# Side-chain choices for a nanobody against a TusA-related sulfurtransferase

The starting design is a 115-residue nanobody modelled against a TusA-related sulfurtransferase from Planctomycetia. Its CDR3 lies across a helical face of the target, while CDR1 and CDR2 reach that face and an adjoining loop. All structures and binding effects here come from computation, not measurement.

Target sequence: MKVHSLNCQGMNCPMPIVELTKAARTLSEGDQIEVTATDMAFKPDVEAWARRMGHQITSYESDGEVQKAVISLGPPK

Starting design: QLQLVESGGGLVQAGGSMRLSCAASRNVDHVYVGWHRQAPGKQRELVAKIFRDKTEYADSVKGRFTISRDNTKNTVYLQMNSLKVEDTAVYYCAADDIFTLETYWGQGTQVTVSS

Predicted structure:
Amino acid sequence: MKVHSLNCQGMNCPMPIVELTKAARTLSEGDQIEVTATDMAFKPDVEAWARRMGHQITSYESDGEVQKAVISLGPPK
Amino acid sequence: QLQLVESGGGLVQAGGSMRLSCAASRNVDHVYVGWHRQAPGKQRELVAKIFRDKTEYADSVKGRFTISRDNTKNTVYLQMNSLKVEDTAVYYCAADDIFTLETYWGQGTQVTVSS
């Protein structure tokens, strides 16, 4: 199991999701991505992305400025 | 996986208006949708693209063309005003899915502007 860290702070939609997709392509089922972002659309976008791609968001937290999500990758489609 | 169907093309006189439609087979909330055109003997060029509320236009169409979307119909429109003979081309709808990074193309619709 790999844990990949991804910093998307300062990126506007849809760039954090594009970066998540790129990172996921280099990883395998069961690997994790820890991603940080500041764009207001990130939470609904990452939720939609995970649902569509078959991944699971195992944690989400926000301090009002920076959001952090941990995503566990599901089976390849 | 994502199918795109263009409609609305045809013959129009210079100075006239025309609206193209691109109907998608599923939701386009997380998809860049763009219109490209290819005139005879020329390379295909981007005309306009939209992602949510963000739009971009080629310099040659700014102020004359407007791209918009209706997510309830999974449809993107290109309103073309003040048409010129040089706008004559086959217009293609293209979609870039940001979740998969895959690009899908429609079959194209002919727009002919006569003087």

Numbering is sequential along each chain and follows no antibody scheme.

In CDR3, I98 rests on target P14, I17 and V18, and F99 sits against target I17, A48, W49 and R52. Both hydrogen-bond through their backbones to target T21. Binder T100 and L101 extend this patch, and D97 forms a salt bridge with target R52. Binder Y32 and F51 meet the target loop at P14. The binder has its own R52, which pairs with target D45.

Each variant is built on and compared with the reference, meaning the best design so far. Substitutions always refer to the binder.

## CDR3 on the helices and CDR1 at the loop

Against the starting design, Y32W+T100Q is predicted to give a far poorer binder. Tryptophan enlarges the ring resting on target P14, and glutamine replaces a compact threonine that touches target M53 and bonds through its backbone to target R25. Either could crowd the interface, but the variant cannot be placed reliably, so that is only an inference.

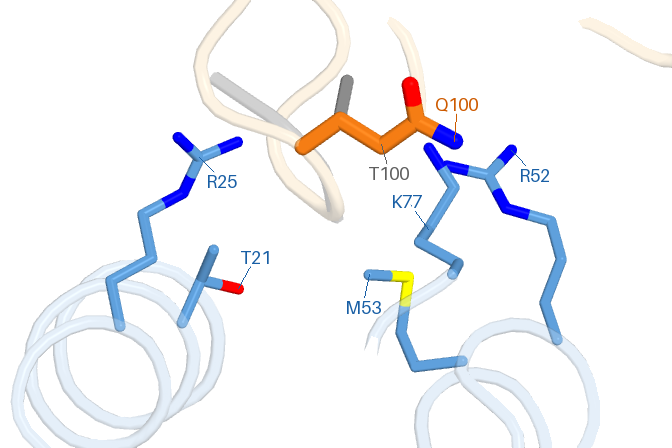
T100Q near target T21, R25, R52 and M53, with the old side chain gray, the new one orange and target residues blue. Only one of the repeated predictions is pictured each time, with dashes for its possible hydrogen bonds; the discussion ignores those that don't recur across predictions.

Y32F+D97G is computed to reduce affinity sharply. Phenylalanine retains a ring for target P14, while glycine removes the carboxylate paired with target R52 and makes the backbone more flexible. Glycine is the more drastic change chemically, though there is no dependable bound structure to separate the two.

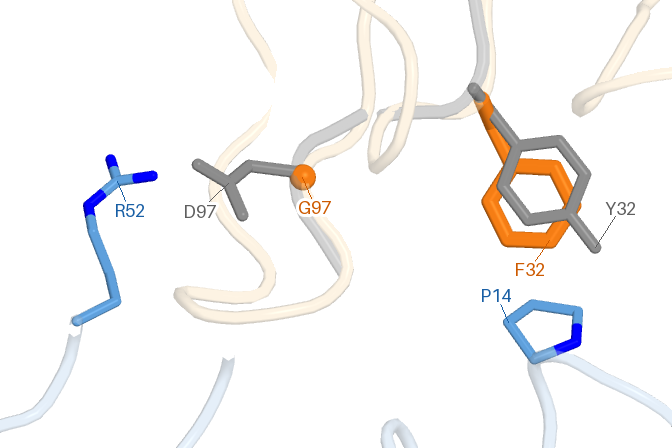
Y32F+D97G with target P14 and R52.

For T100F+L101E, the prediction is a large loss of affinity. Binder L101 normally lies against target V18, T21, K22 and R25. Glutamate might seem a good match for lysine and arginine, but their long carbon stems also suit a leucine. Losing that nonpolar contact could hurt, as could the bulky ring at binder position 100. The variant's binding mode is uncertain.

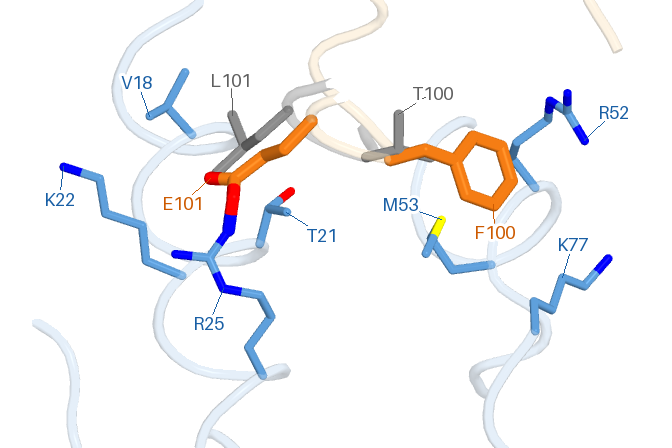
T100F+L101E with target V18, T21, K22, R25 and M53.

The computed call on D97Y+F99D is unfavorable. The salt bridge to target R52 is given up, and a small charged group replaces the phenyl ring beside target I17, A48 and W49. Burying aspartate there would probably be costly, although the model settles on no clear arrangement.

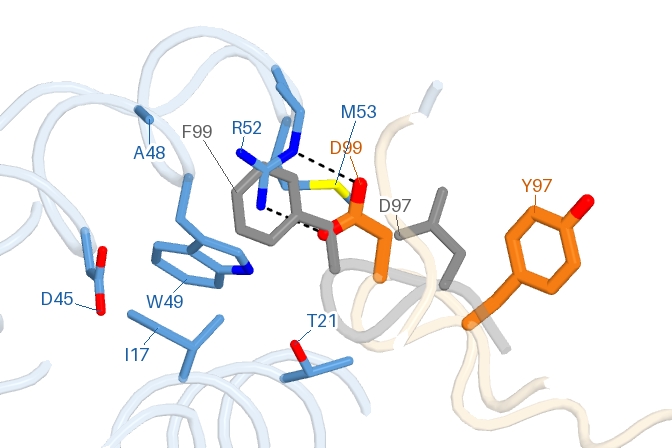
D97Y+F99D with target I17, A48, W49 and R52.

There is reason to expect that F99L+T100S weakens binding. Both substitutions look mild: leucine stays hydrophobic and serine keeps a hydroxyl. Together, however, they trim the surface offered to target W49, M53 and their neighbors. Looser packing is plausible, but no trustworthy pose confirms it.

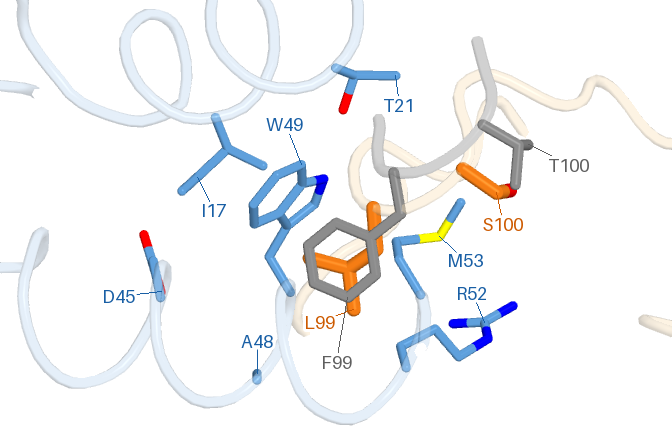
F99L+T100S with target I17, W49, R52 and M53.

Y32F+F99M behaves in the model about like the reference. Binder F32 still rests on target P14. Methionine keeps the backbone bond to target T21 and reaches target A48, W49 and R52, though not I17, while binder L101 loses touch with target K22. A flexible hydrophobic chain can apparently stand in for the ring here, but the pair is not kept.

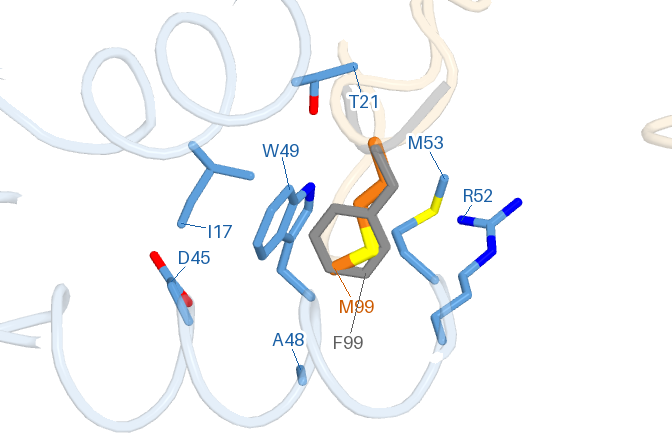
F99M with target I17, T21, A48, W49 and R52.

F99S+T100W is predicted to leave a much poorer binder. Serine strips away the ring that faces target W49, and tryptophan adds bulk where threonine meets target M53. Shifting the aromatic group one position along does not seem to compensate, and no convincing complex emerges.

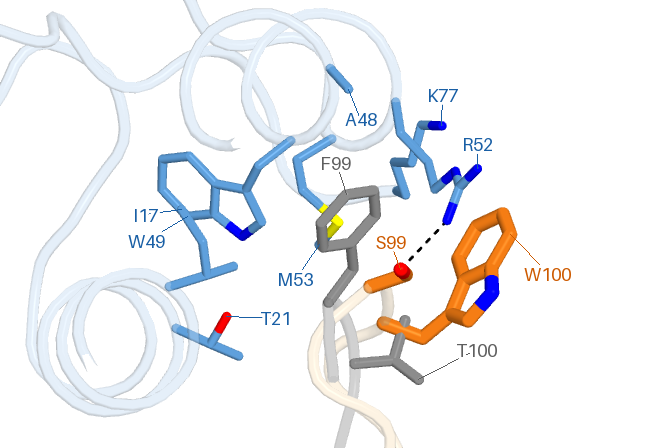
F99S+T100W with target I17, A48, W49 and M53.

## Around target P14, D45 and R52

F51W+F99T is computed to be roughly affinity-neutral. Binder T99 touches only target M53, giving up the contacts phenylalanine made. Binder W51 keeps target C13 and P14 and adds packing and a hydrogen bond to target D45.

Elsewhere, binder H30 trades its bond to target D45 for contact with target R52, binder K54 gains a salt bridge to target D39, and binder D97 loses its own. Gains in CDR2 may offset losses in CDR3. The starting design remains the reference.

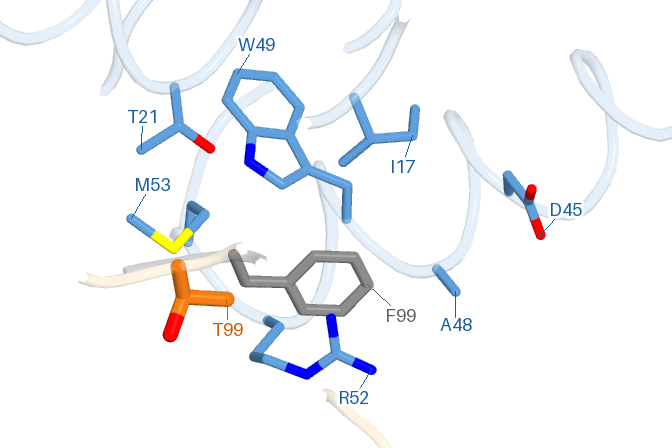
F99T with target I17, W49, R52 and M53.

V31Y+Y32F brings a predicted gain in affinity and becomes the reference. Binder V31 has no steady contact, and its tyrosine replacement only grazes target R52. Binder F32 stays on target P14, suggesting that the proline needs a ring to lie against more than a hydroxyl. Binder H30 loses its bond to target D45. These small changes do not readily explain the gain.

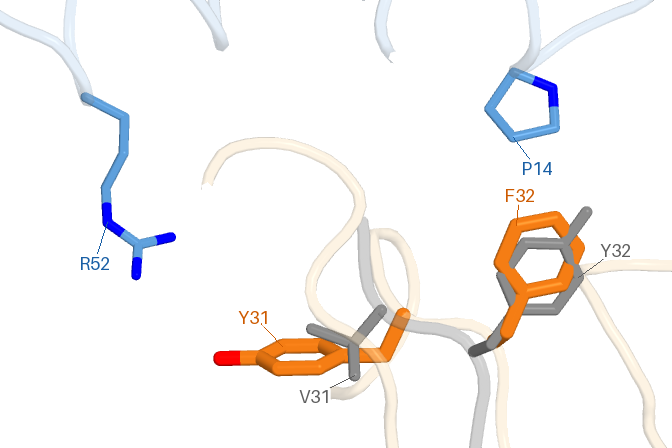
V31Y+Y32F with target P14 and R52.

On this new reference, the computed verdict for D97W+T100W is strongly unfavorable. Large indole rings replace both the acid paired with target R52 and the threonine beside target M53. The model cannot dock the variant with confidence, and CDR3 may lack room for so much bulk.

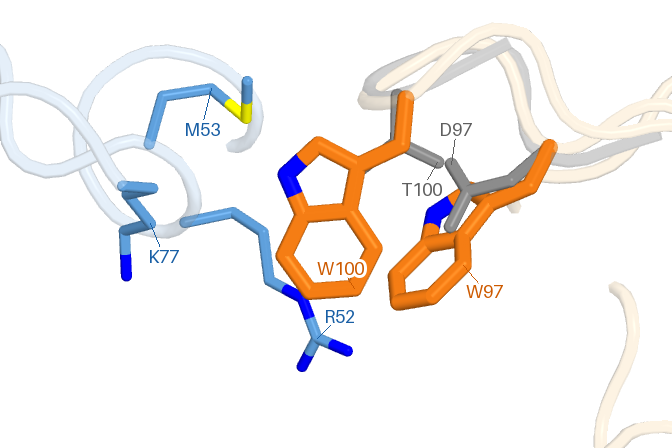
D97W+T100W with target R52, M53 and K77.

F51Y+R52H is expected to make binding far weaker. Binder Y51 covers target C13 and P14 as phenylalanine does. Histidine, shorter than arginine and mostly neutral, loses the salt bridge to target D45 and finds no lasting partner. That lost charge pair is the likelier cause, although the added hydroxyl is not tested separately.

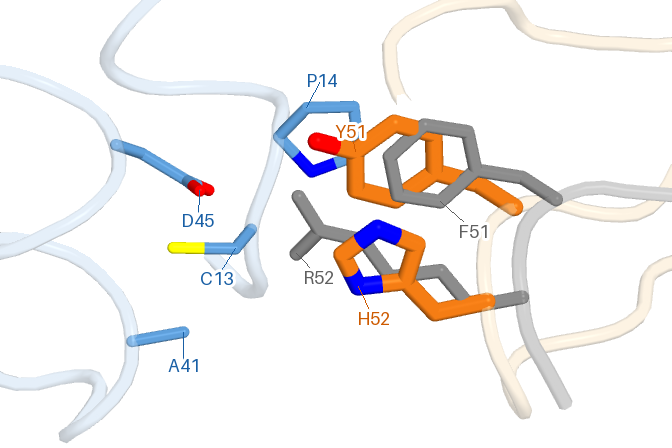
F51Y+R52H with target C13, P14, A41 and D45.

T55P+D97Y behaves as an improved binder in the model, and both substitutions are carried forward. Tyrosine replaces the salt bridge to target R52 with a hydrogen bond, so a negative charge is not required here. Binder F99 now also reaches target M53, and binder I98 regains the contact with target V18 and backbone bond to T21 seen in the starting design. Binder P55 makes no steady contact but might stiffen CDR2, so either substitution could contribute.

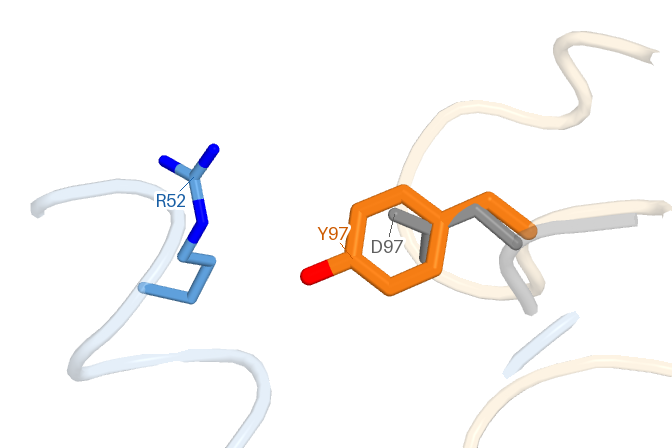
D97Y with target R52.

## The CDR3 tip and its flanks

Y97R+F99I is predicted to give a far poorer binder than the reference. Arginine replaces a hydrogen-bond partner of target R52 with a like charge. Isoleucine puts a shorter, branched chain where the ring spans target I17, A48, W49, R52 and M53. Repulsion and poor fit are both reasonable suspects, with no reliable pose to decide between them.

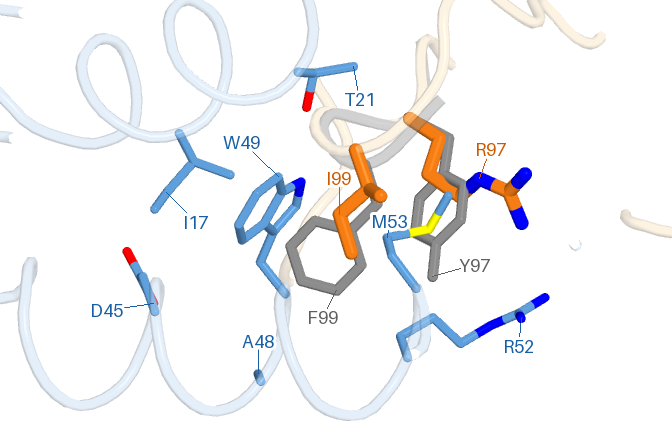
Y97R+F99I laid onto the earlier design's pose, with target I17, W49, R52 and M53.

D96L+I98T is computed to enhance affinity and becomes the reference. Threonine keeps isoleucine's branched shape, its contacts with target P14 and V18, and the backbone bond to target T21, but no longer reaches target I17. Neither residue at binder position 96 contacts the target steadily, and binder Y97 loses its bond to target R52. The contacts do not account for the improvement, which might come from a change in the loop's preferred shape or charge.

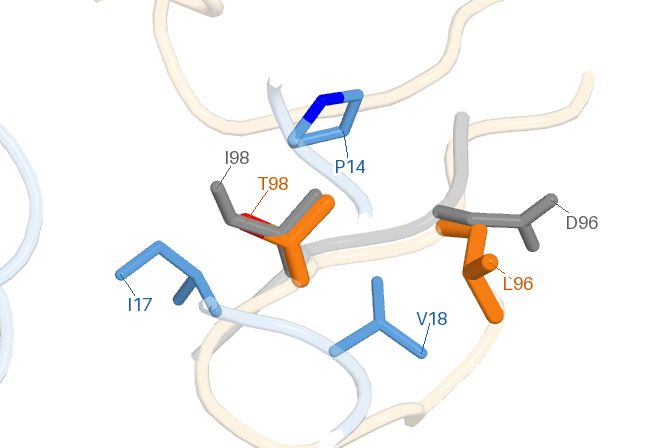
D96L+I98T with target P14, I17 and V18.

For T98W+L101Q, the prediction is a steep drop in affinity. Tryptophan is far larger than the threonine fitted against target P14 and V18, and glutamine puts a polar amide where leucine lies along the target helix from V18 to R25. Crowding and lost hydrophobic contact could both matter, though the bound geometry is unresolved.

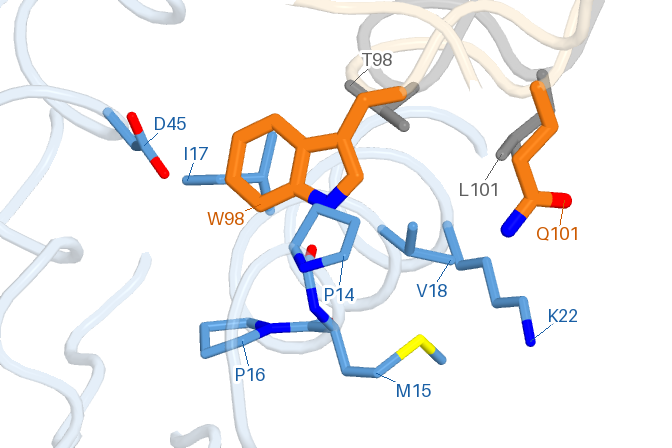
T98W+L101Q laid onto the earlier design's pose, with target P14, I17, V18 and K22.

The computed call on T98V+T103S is unfavorable. Valine swaps threonine's hydroxyl for a methyl, keeps its contacts and adds target I17, while binder F99 loses target M53. Binder position 103 has no steady contact before or after. Extra hydrophobic contact does not guarantee a gain, and either substitution may subtly shift the loop.

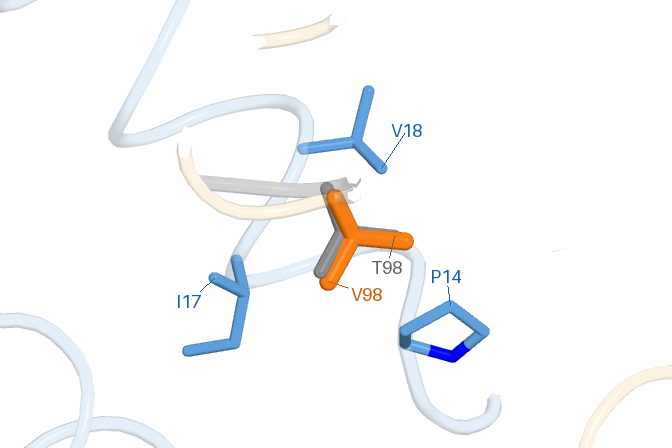
T98V with target P14, I17 and V18.

## The whole interface

The best design carries V31Y+Y32F+T55P+D96L+D97Y+I98T. It is predicted to bind far better than the start, and its interface is modelled with confidence.

Final design: QLQLVESGGGLVQAGGSMRLSCAASRNVDHYFVGWHRQAPGKQRELVAKIFRDKPEYADSVKGRFTISRDNTKNTVYLQMNSLKVEDTAVYYCAALYTFTLETYWGQGTQVTVSS

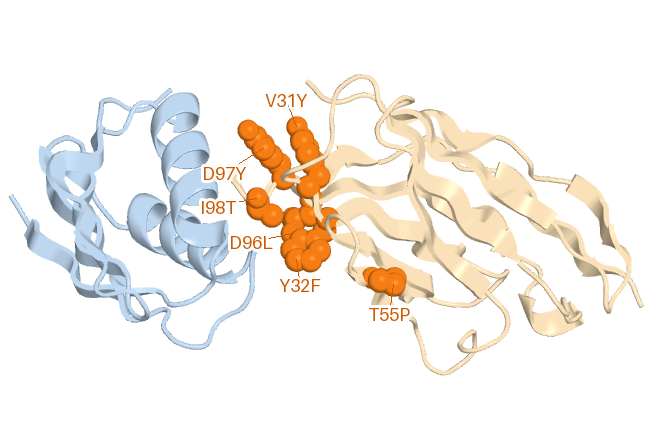
The final complex, with the target pale blue, the binder pale orange and side chains that differ from the start as orange spheres.

The predictions favor an interface carried by binder positions 98 to 101, with backbone hydrogen bonds to target T21 and R25. The preferred side chains are a small, branched threonine at 98, phenylalanine at 99 against the patch around target W49, a compact threonine at 100, and a hydrophobic leucine at 101. Position 99 has some latitude, since methionine and threonine each hold level alongside a second substitution.

Beside that core, the predictions favor aromatic rings at binder positions 32 and 51 over target P14, and arginine at binder 52 to pair with target D45. Binder Y31, P55, L96 and Y97 belong to the best combination, but each arrives with a partner and none is a steady contact in the final model.

The choices to avoid, as far as paired substitutions can show, are bulky residues at binder 98 or 100, polar or charged ones at 101, aspartate at 99, a positive charge facing target R52, and loss of the arginine that reaches target D45.